# Variants of an antibody Fv against prophage PssSM-01

The starting design was an antibody Fv set against a largely helical face of a protein from the Pseudomonas prophage PssSM-01, possibly a single domain of it. All structures and binding effects here were model predictions, and experiments might show otherwise.

Target sequence: MTEDQANYKRLLTLIEGAQWQAFTSEDGFALRALLLVGYIVTTVTGDGRTRLALTVKGTHYLNALRSEP

Starting design: VH: QVQLQQSGPRLVRPSQTLSLTCAISGDSVSTTGVEWSWIRQSPSRGLEWLGRTLYVYRFFNDYAVSVKSRITVNPDTSRNQFTLQLNSVTPEDTALYYCARARLGSSIDSFDGFDYWGQGTLVTVSS VL: QSALTQPASVSGSPGQSITISCTGTSSDIGSYNDVNWYQQHPDKAPKVLLYEVSKRPSGVSSRFSGSKSGNTASLTISGLQAEDQADYHCSSLIKKKRWVFGGGTKLTVL

This is the structural model for those sequences.
């Protein structure tokens, strides 16, 4: 697993677990990439805030990253 | 048609803060996934990327290591612009300053280049 | 900070082909396909010519082509024209995060 793939796995795992406060300012470029290729989307949660969520494609990618040795 | 219009002073004294503004038309500073960057050019160092603001679900900012301790890039959604502030300038900060836009390329590992640039602002740092 | 190395100048005659190199390291150009090329005429902002090593934006002539081998990316201009006289810059990402540029190449059309 490359450093890039490890970073994407970390970010997608945080999004899956609704851990939005764990993002640092330096995560924006990688989150942009995940958003624009369709692994994540913006969503409005029940409290009216805009957050991130996995797409079906993103969930499949995260599962693939988790099955690598 | 996207246009980037720069403004700001052309002469700044050493130790002061350099402040420049980039006004955007034909796009939004808060367009999701679009990078809004500052880049400068000097004869001795060529083109040098300084930093960006980037909206994903909130604004994320990232800066070149060489200026990270002195730089701030601020988006302003109400005026549809973004600013550069560079503190504690020296004559080595004399350069032609550009703002520019970049979009993501066709895959997770690909990127378009900077496709729209401001007109440039020559800033001289001198006593 | 990764430095991308370009020749300071190149020259060619109308109708010829010329190539401009951009050499980085295995941690940027050698590992990733995020090389961009920009053309800059005097007193003008840079204009993107190529992205992702070899892809042309709409409106850029097919006379401009790009490639990469190992740690070196190349811009080739075929059928050289007087209007091609300009500065040429390459760029890449460090750690998929921060942009770096080459030092630039001045092309003279003889």
């Amino acid at each position: 697993m490359t450093e890039d793939q490890a970073n994407y796995k970390r970010l997608l795992t945080l999004i899956e677990g609704a851990q939005w406060q764990a993002f640092t300012s330096e995560d924006g470029f990688a989150l942009r990439a995940l958003l624009l290729v369709g692994y994540i989307v913006t969503t409005v949660t029940g409290d009216g805030r805009t957050r991130l969520a996995l797409t079906v494609k993103g969930t499949h990618y995260l599962n693939a990253l988790r099955s690598e040795p | 048609q996207v246009q980037l219009q720069q403004s700001g002073p052309r002469l700044v004294r050493p130790s002061q803060t350099l402040s420049l503004t980039c006004a955007i038309s034909g796009d939004s500073v808060s367009t999701t996934g679009v990078e809004w960057s500052w880049i400068r050019q000097s004869p001795s160092r060529g083109l040098e990327w300084l930093g960006r603001t980037l909206y994903v679900y909130r604004f994320f900012n990232d800066y070149a290591v060489s200026v990270k301790s002195r730089i701030t890039v601020n988006p302003d959604t109400s005026r549809n612009q973004f600013t550069l502030q560079l503190n504690s300038v020296t004559p080595e900060d004399t350069a032609l300053y550009y703002c520019a836009r970049a979009r993501l390329g066709s895959s997770i590992d690909s990127f378009d280049g900077f496709d729209y640039w401001g007109q440039g602002t020559l800033v001289t740092v001198s006593s | 900070q990764s430095a991308l190395t370009q020749p300071a100048s190149v020259s060619g005659s109308p109708g010829q082909s010329i190539t401009i190199s951009c050499t980085g390291t295995s941690s940027d150009i050698g590992s990733y396909n995020d090389v961009n090329w920009y053309q800059q005429h005097p007193d003008k902002a840079p204009k993107v010519l190529l992205y992702e090593v070899s892809k042309r934006p709409s409106g850029v002539s097919s006379r401009f082509s790009g490639s990469k081998s190992g740690n070196t990316a190349s811009l080739t201009i075929s059928g050289l024209q007087a209007e091609d006289q300009a500065d040429y810059h390459c760029s890449s990402l460090i750690k998929k995060k921060r942009w770096v540029f080459g030092g630039g190449t001045k092309l003279t059309v003889l």

Residues were numbered sequentially along each chain, not by an antibody scheme.

Heavy CDR-H2 laid Leu54, Val56 and Phe60 along the target helix from Ser25 to Arg32, while heavy Tyr57 reached target Phe23, Thr50 and Leu52. In CDR-H3, heavy Leu104 and Ile108 covered the next turns, around target Ala33. Heavy Arg52, Leu54 and Phe111 joined light Leu93 around target Phe29. Target Glu26 formed salt bridges with heavy Lys68 and with light Lys97 and Arg98.

## 1. Heavy I108L

Relative to the starting design, heavy I108L strengthened the predicted association with the target. Isoleucine at this CDR-H3 position had rested against target Tyr8, Ala33, Val37 and Tyr39. Leucine gave up Tyr39 and reached target Leu34 and Tyr61, while backbone hydrogen bonds from heavy Gly33 and Arg103 to target Arg32 disappeared. Moving the branch point away from the backbone may have suited this hydrophobic patch. The variant became the current lead.

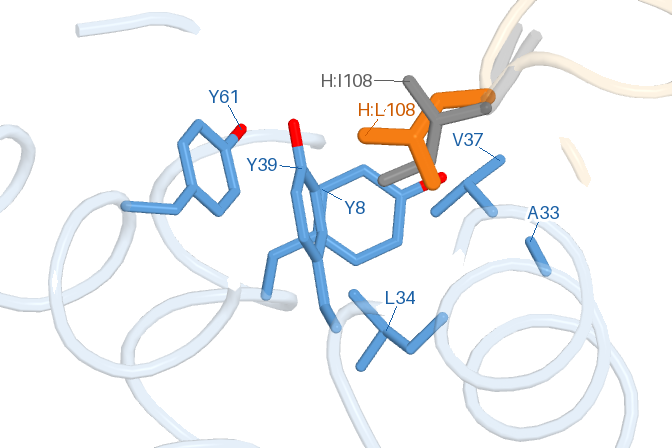
Heavy I108L, with the old side chain in gray, the new one in orange, and target Tyr8, Ala33, Leu34, Val37, Tyr39 and Tyr61 in blue. Only one of the repeated predictions is pictured each time, with dashes for its possible hydrogen bonds; the discussion ignores those that don't recur across predictions.

## 2. Heavy L108F

The heavy L108F variant underperformed the current lead in modelled binding. Phenylalanine kept target Tyr8, Ala33, Leu34 and Val37 but exchanged Tyr61 for Tyr39. The rigid ring perhaps fitted the patch less comfortably than an aliphatic chain, and leucine stayed.

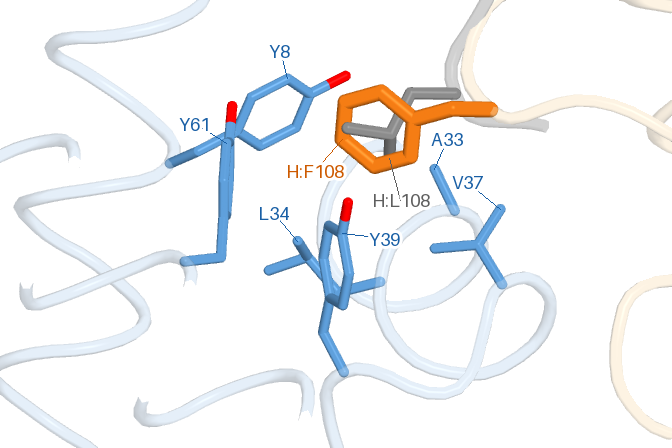
Heavy L108F among target Tyr8, Ala33, Leu34, Val37, Tyr39 and Tyr61.

## 3. Heavy R58S

Heavy R58S gave a far worse predicted binder. The CDR-H2 arginine had only grazed target Phe23, yet with serine the Fv could not be placed reliably. So faint a contact did not explain the loss, although the arginine may have supported the loop's shape. The edit was dropped.

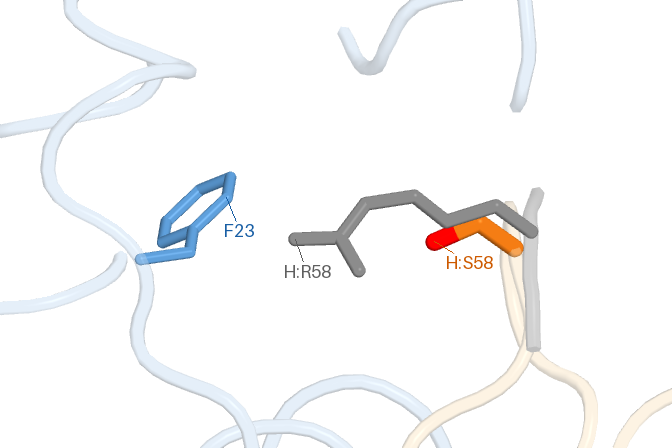
Heavy R58S near target Phe23, laid onto the current lead's pose.

## 4. Heavy V56M/L108M

Compared with the current lead, heavy V56M/L108M weakened the computed association. In CDR-H2, heavy Val56 had contacted target Gly28, Leu31 and Arg32, and methionine traded Gly28 for Leu35. Heavy Met108 held target Tyr8 and Val37 and added Tyr39, but lost Ala33, Leu34 and Tyr61. This round alone could not divide the cost between the edits, and neither was kept.

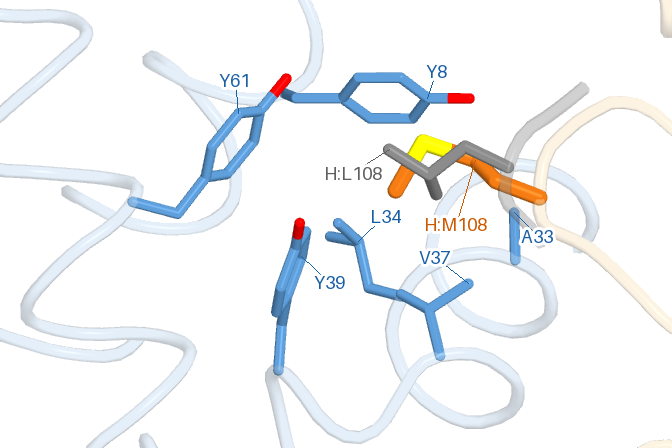
Heavy L108M from the paired variant, with target Tyr8, Ala33, Leu34, Val37, Tyr39 and Tyr61.

## 5. Heavy L108M

With heavy L108M alone, predicted binding roughly paralleled the current lead. Methionine touched the same target residues as phenylalanine had, so exchanging target Tyr61 for Tyr39 was not necessarily costly, and flexibility or shape probably mattered more. The comparison also pointed to heavy V56M as the likely liability in round 4, at least in that pairing. Heavy Leu108 remained.

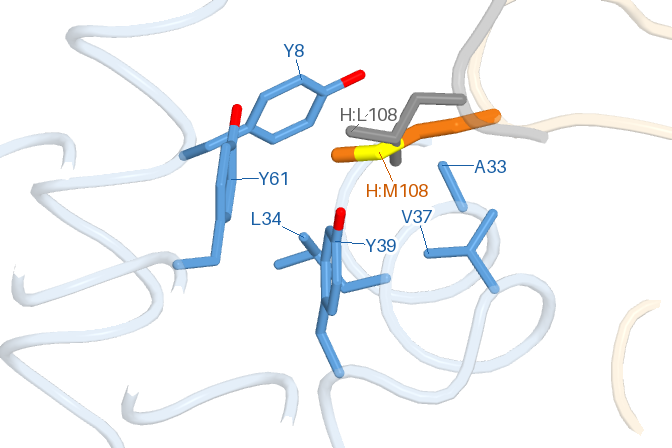
Heavy L108M alone, with target Tyr8, Ala33, Leu34, Val37, Tyr39 and Tyr61.

## 6. Heavy R103S/G105T

Heavy R103S/G105T brought essentially no change in modelled binding. In CDR-H3, heavy Arg103 had lacked a steady contact, whereas serine brushed target Arg32 and Leu36. Heavy Thr105 settled against target Leu36, which glycine had scarcely reached. Contacts lost between heavy Leu54 and target Gly28, and between heavy Leu104 and target Arg32, may have offset the added packing. The pair was not carried forward.

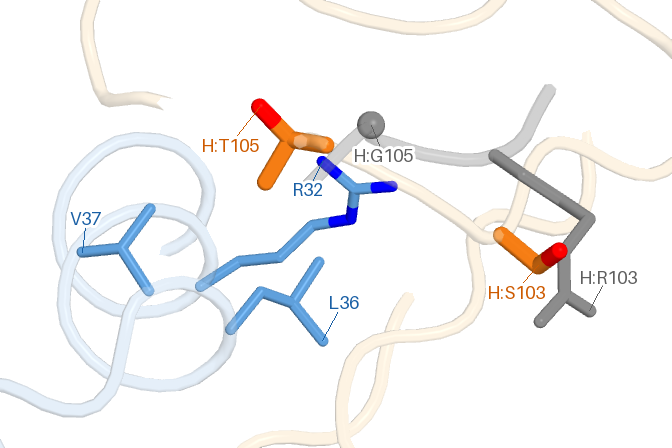
Heavy R103S/G105T beside target Arg32, Leu36 and Val37.

## 7. Heavy L54W/N61D

Against the current lead, heavy L54W/N61D greatly weakened the predicted association. In CDR-H2, tryptophan retained leucine's contacts with target Gly28 and Phe29 but lost Arg32. Heavy Asn61 had skimmed target Ser25 and Glu26, while aspartate skimmed only Ser25. The salt bridge from heavy Lys68 to target Glu26 vanished, as did the hold of light Tyr32 on target Asp4. Extra bulk against the helix or negative charge near the glutamate could have been responsible. Both edits were discarded.

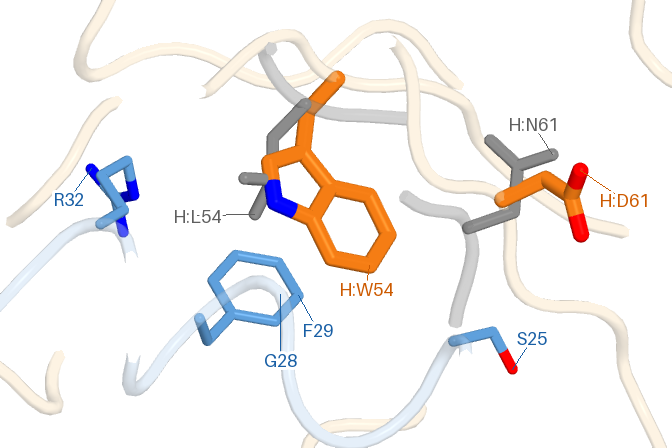
Heavy L54W/N61D with target Ser25, Gly28, Phe29 and Arg32.

## 8. Heavy S107I

The heavy S107I variant fell short of the current lead in computed binding. Both side chains at this CDR-H3 position made only glancing contact with target Val37, so isoleucine probably added hydrophobic surface without burying it. Nearby, heavy Asp109 gained a hydrogen bond to target Tyr8, but heavy Leu108 lost target Leu34. Serine was retained.

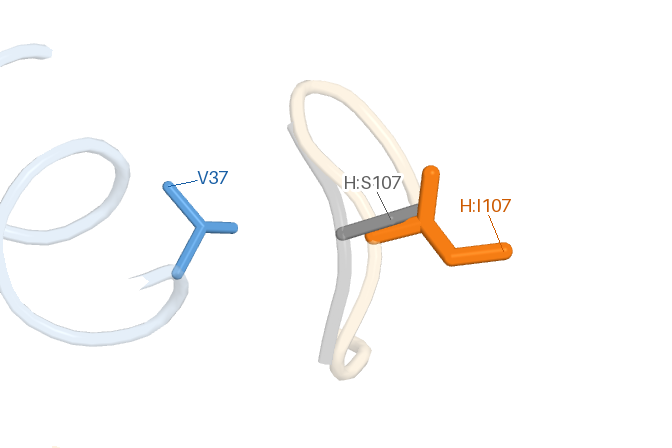
Heavy S107I beside target Val37.

## 9. Heavy F60N

Heavy F60N produced a much poorer predicted binder. The CDR-H2 phenylalanine had lain across target Ser25, Gly28 and Leu31, and the variant had no dependable placement. Glycine leaves a flat opening on a helix, which a ring presumably covered far better than a small polar amide. The current lead stood.

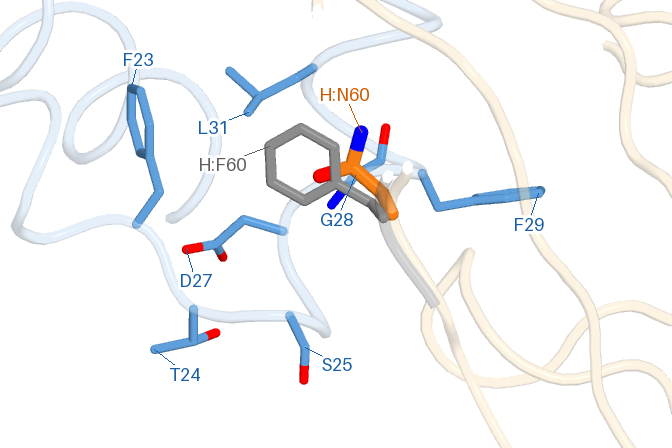
Heavy F60N laid onto the current lead's pose, near target Phe23, Ser25, Gly28 and Leu31.

## 10. Heavy F60A/L104Y

Relative to the current lead, heavy F60A/L104Y sharply weakened the modelled association. Alanine removed the same ring, while tyrosine replaced a CDR-H3 leucine seated on target Arg32, Ala33 and Leu36. No trustworthy complex emerged. Round 9 suggested that losing heavy Phe60 could suffice, leaving the tyrosine's effect unknown. Neither edit was kept.

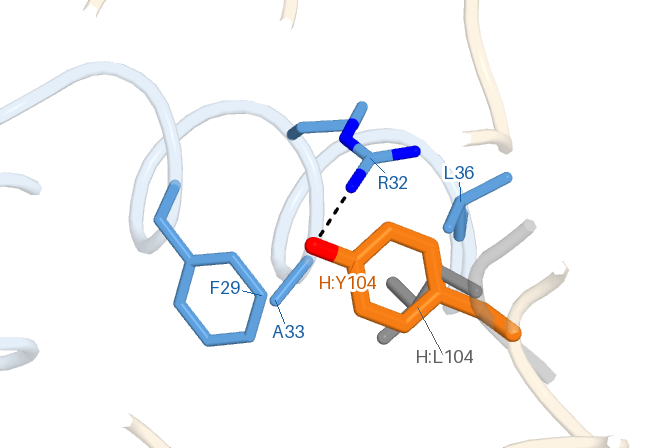
Heavy L104Y with target Phe29, Arg32, Ala33 and Leu36.

## 11. Heavy Y57R

The heavy Y57R variant's predicted binding fell far below the current lead's. Tyrosine had spanned target Phe23 in a loop and Thr50 and Leu52 in a strand, whereas arginine left the binding mode unresolved. A flexible, charged chain was probably a poor substitute for a ring on this mostly nonpolar surface. Tyrosine stayed.

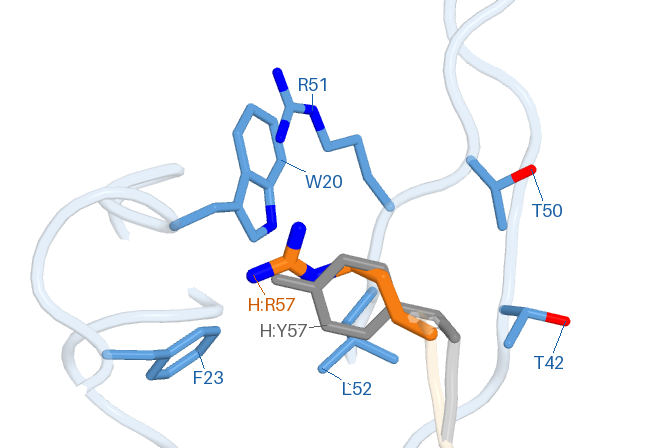
Heavy Y57R laid onto the current lead's pose, near target Trp20, Phe23, Thr50, Arg51 and Leu52.

## 12. Heavy E35W

Heavy E35W made a far worse binder in the predictions. The CDR-H1 glutamate had only lightly touched target Phe29, and the variant found no convincing position on the target. That contact explained little, but the indole may have crowded the site, or the acid may have mattered near target Arg32. The edit was rejected.

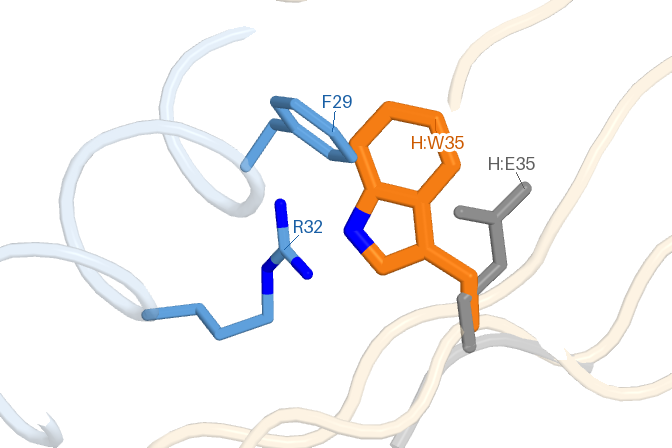
Heavy E35W laid onto the current lead's pose, with target Phe29 and Arg32.

## 13. Heavy S106R/light D34S

Compared with the current lead, heavy S106R/light D34S strengthened the computed association. The CDR-H3 arginine merely grazed target Val37, as serine had, and light position 34 in CDR-L1 made no steady contact either way.

The gains appeared elsewhere. Heavy Val34 formed a backbone hydrogen bond to target Arg32, heavy Phe60 reached target Phe23, and light Lys97 hydrogen-bonded to target Tyr8. Both edits shifted the Fv's charge in the positive direction, possibly suiting the site's acidic residues, but neither could be credited alone. The variant became the current lead.

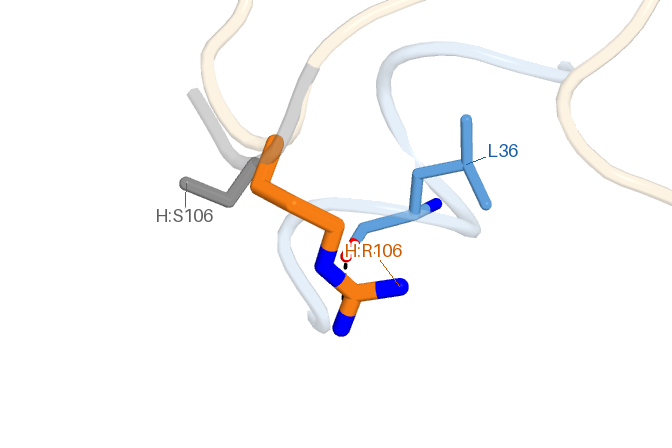
Heavy S106R beside target Leu36.

## 14. Heavy Y57F

The heavy Y57F variant about matched the current lead in predicted binding. Phenylalanine preserved the packing against target Phe23, Thr50 and Leu52 and added Arg51. Heavy Arg58 gained a hydrogen bond to the backbone of target Phe23, while heavy Val34 lost its bond to target Arg32. Together with round 11, this suggested that the ring mattered and the hydroxyl was dispensable. The current lead kept tyrosine.

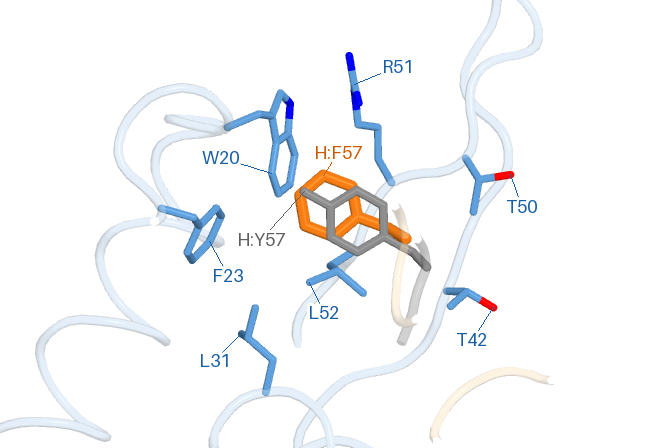
Heavy Y57F among target Trp20, Phe23, Thr50, Arg51 and Leu52.

## 15. Heavy L54I/light I94N

Heavy L54I/light I94N yielded a better predicted binder. Heavy Ile54 kept target Phe29 and Arg32 but released Gly28, and light position 94 in CDR-L3 had no stable contact before or after. Heavy Asp109 no longer sat close to target Asp4, which may have eased repulsion. However, heavy Leu108 lost target Leu34, and light Lys97 lost its bond to target Tyr8. The contacts did not clearly explain the gain or single out either edit. Both were carried forward.

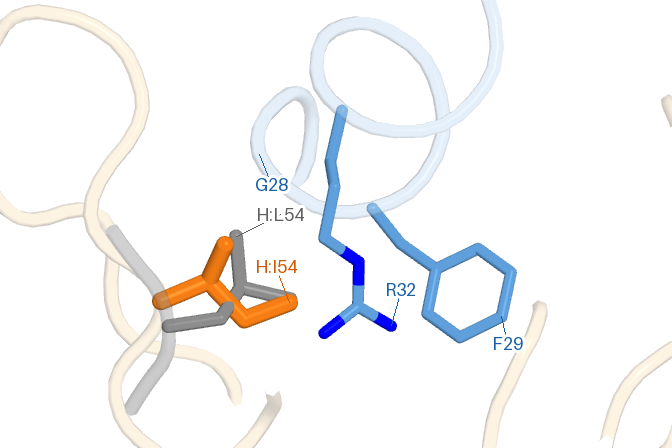
Heavy L54I with target Gly28, Phe29 and Arg32.

## The highest-ranked design

The round 15 variant ranked highest, carrying heavy L54I/S106R/I108L and light D34S/I94N. Its predicted binding was far better than the starting design's. Its confidently modelled interface included salt bridges from heavy Glu35 to target Arg32, and from light Lys95 and Lys97 to target Asp4.

Final design: VH: QVQLQQSGPRLVRPSQTLSLTCAISGDSVSTTGVEWSWIRQSPSRGLEWLGRTIYVYRFFNDYAVSVKSRITVNPDTSRNQFTLQLNSVTPEDTALYYCARARLGRSLDSFDGFDYWGQGTLVTVSS VL: QSALTQPASVSGSPGQSITISCTGTSSDIGSYNSVNWYQQHPDKAPKVLLYEVSKRPSGVSSRFSGSKSGNTASLTISGLQAEDQADYHCSSLNKKKRWVFGGGTKLTVL

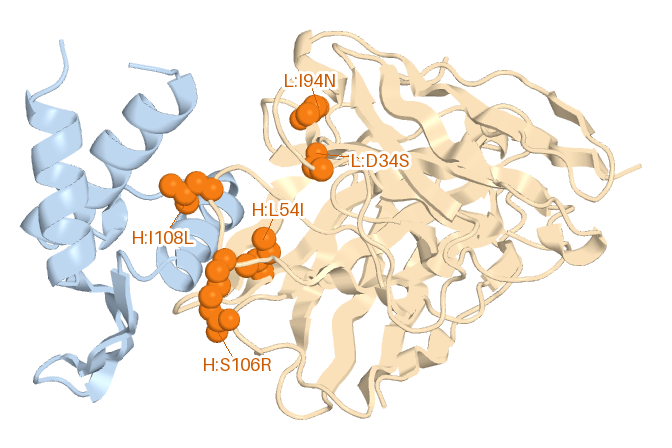
The whole final complex, with the target in pale blue, the binder in pale orange and side chains that differ from the start as orange spheres.

## What the target wanted from a binder

The predictions favored aromatic rings in heavy CDR-H2: phenylalanine at 60 over target Gly28, and tyrosine or phenylalanine at 57 against target Phe23 and Leu52. Along the helix they favored modest aliphatic side chains, with valine at heavy 56, isoleucine or leucine at heavy 54, and leucine or methionine at heavy 108. The top design also retained heavy Leu104 against target Arg32 and Leu36.

Around that core, they favored keeping heavy Glu35 near target Arg32, heavy Arg58 despite its slight contact, and lysines facing target Asp4 and Glu26. Heavy Arg106 with light Ser34, and heavy Ile54 with light Asn94, were supported only as pairs.

The predictions argued against removing either ring at heavy 57 or 60, and against the larger heavy Trp35, Ile107, Phe108 and probably Met56. They likewise disfavored combining a bulky heavy Trp54 with an acidic heavy Asp61.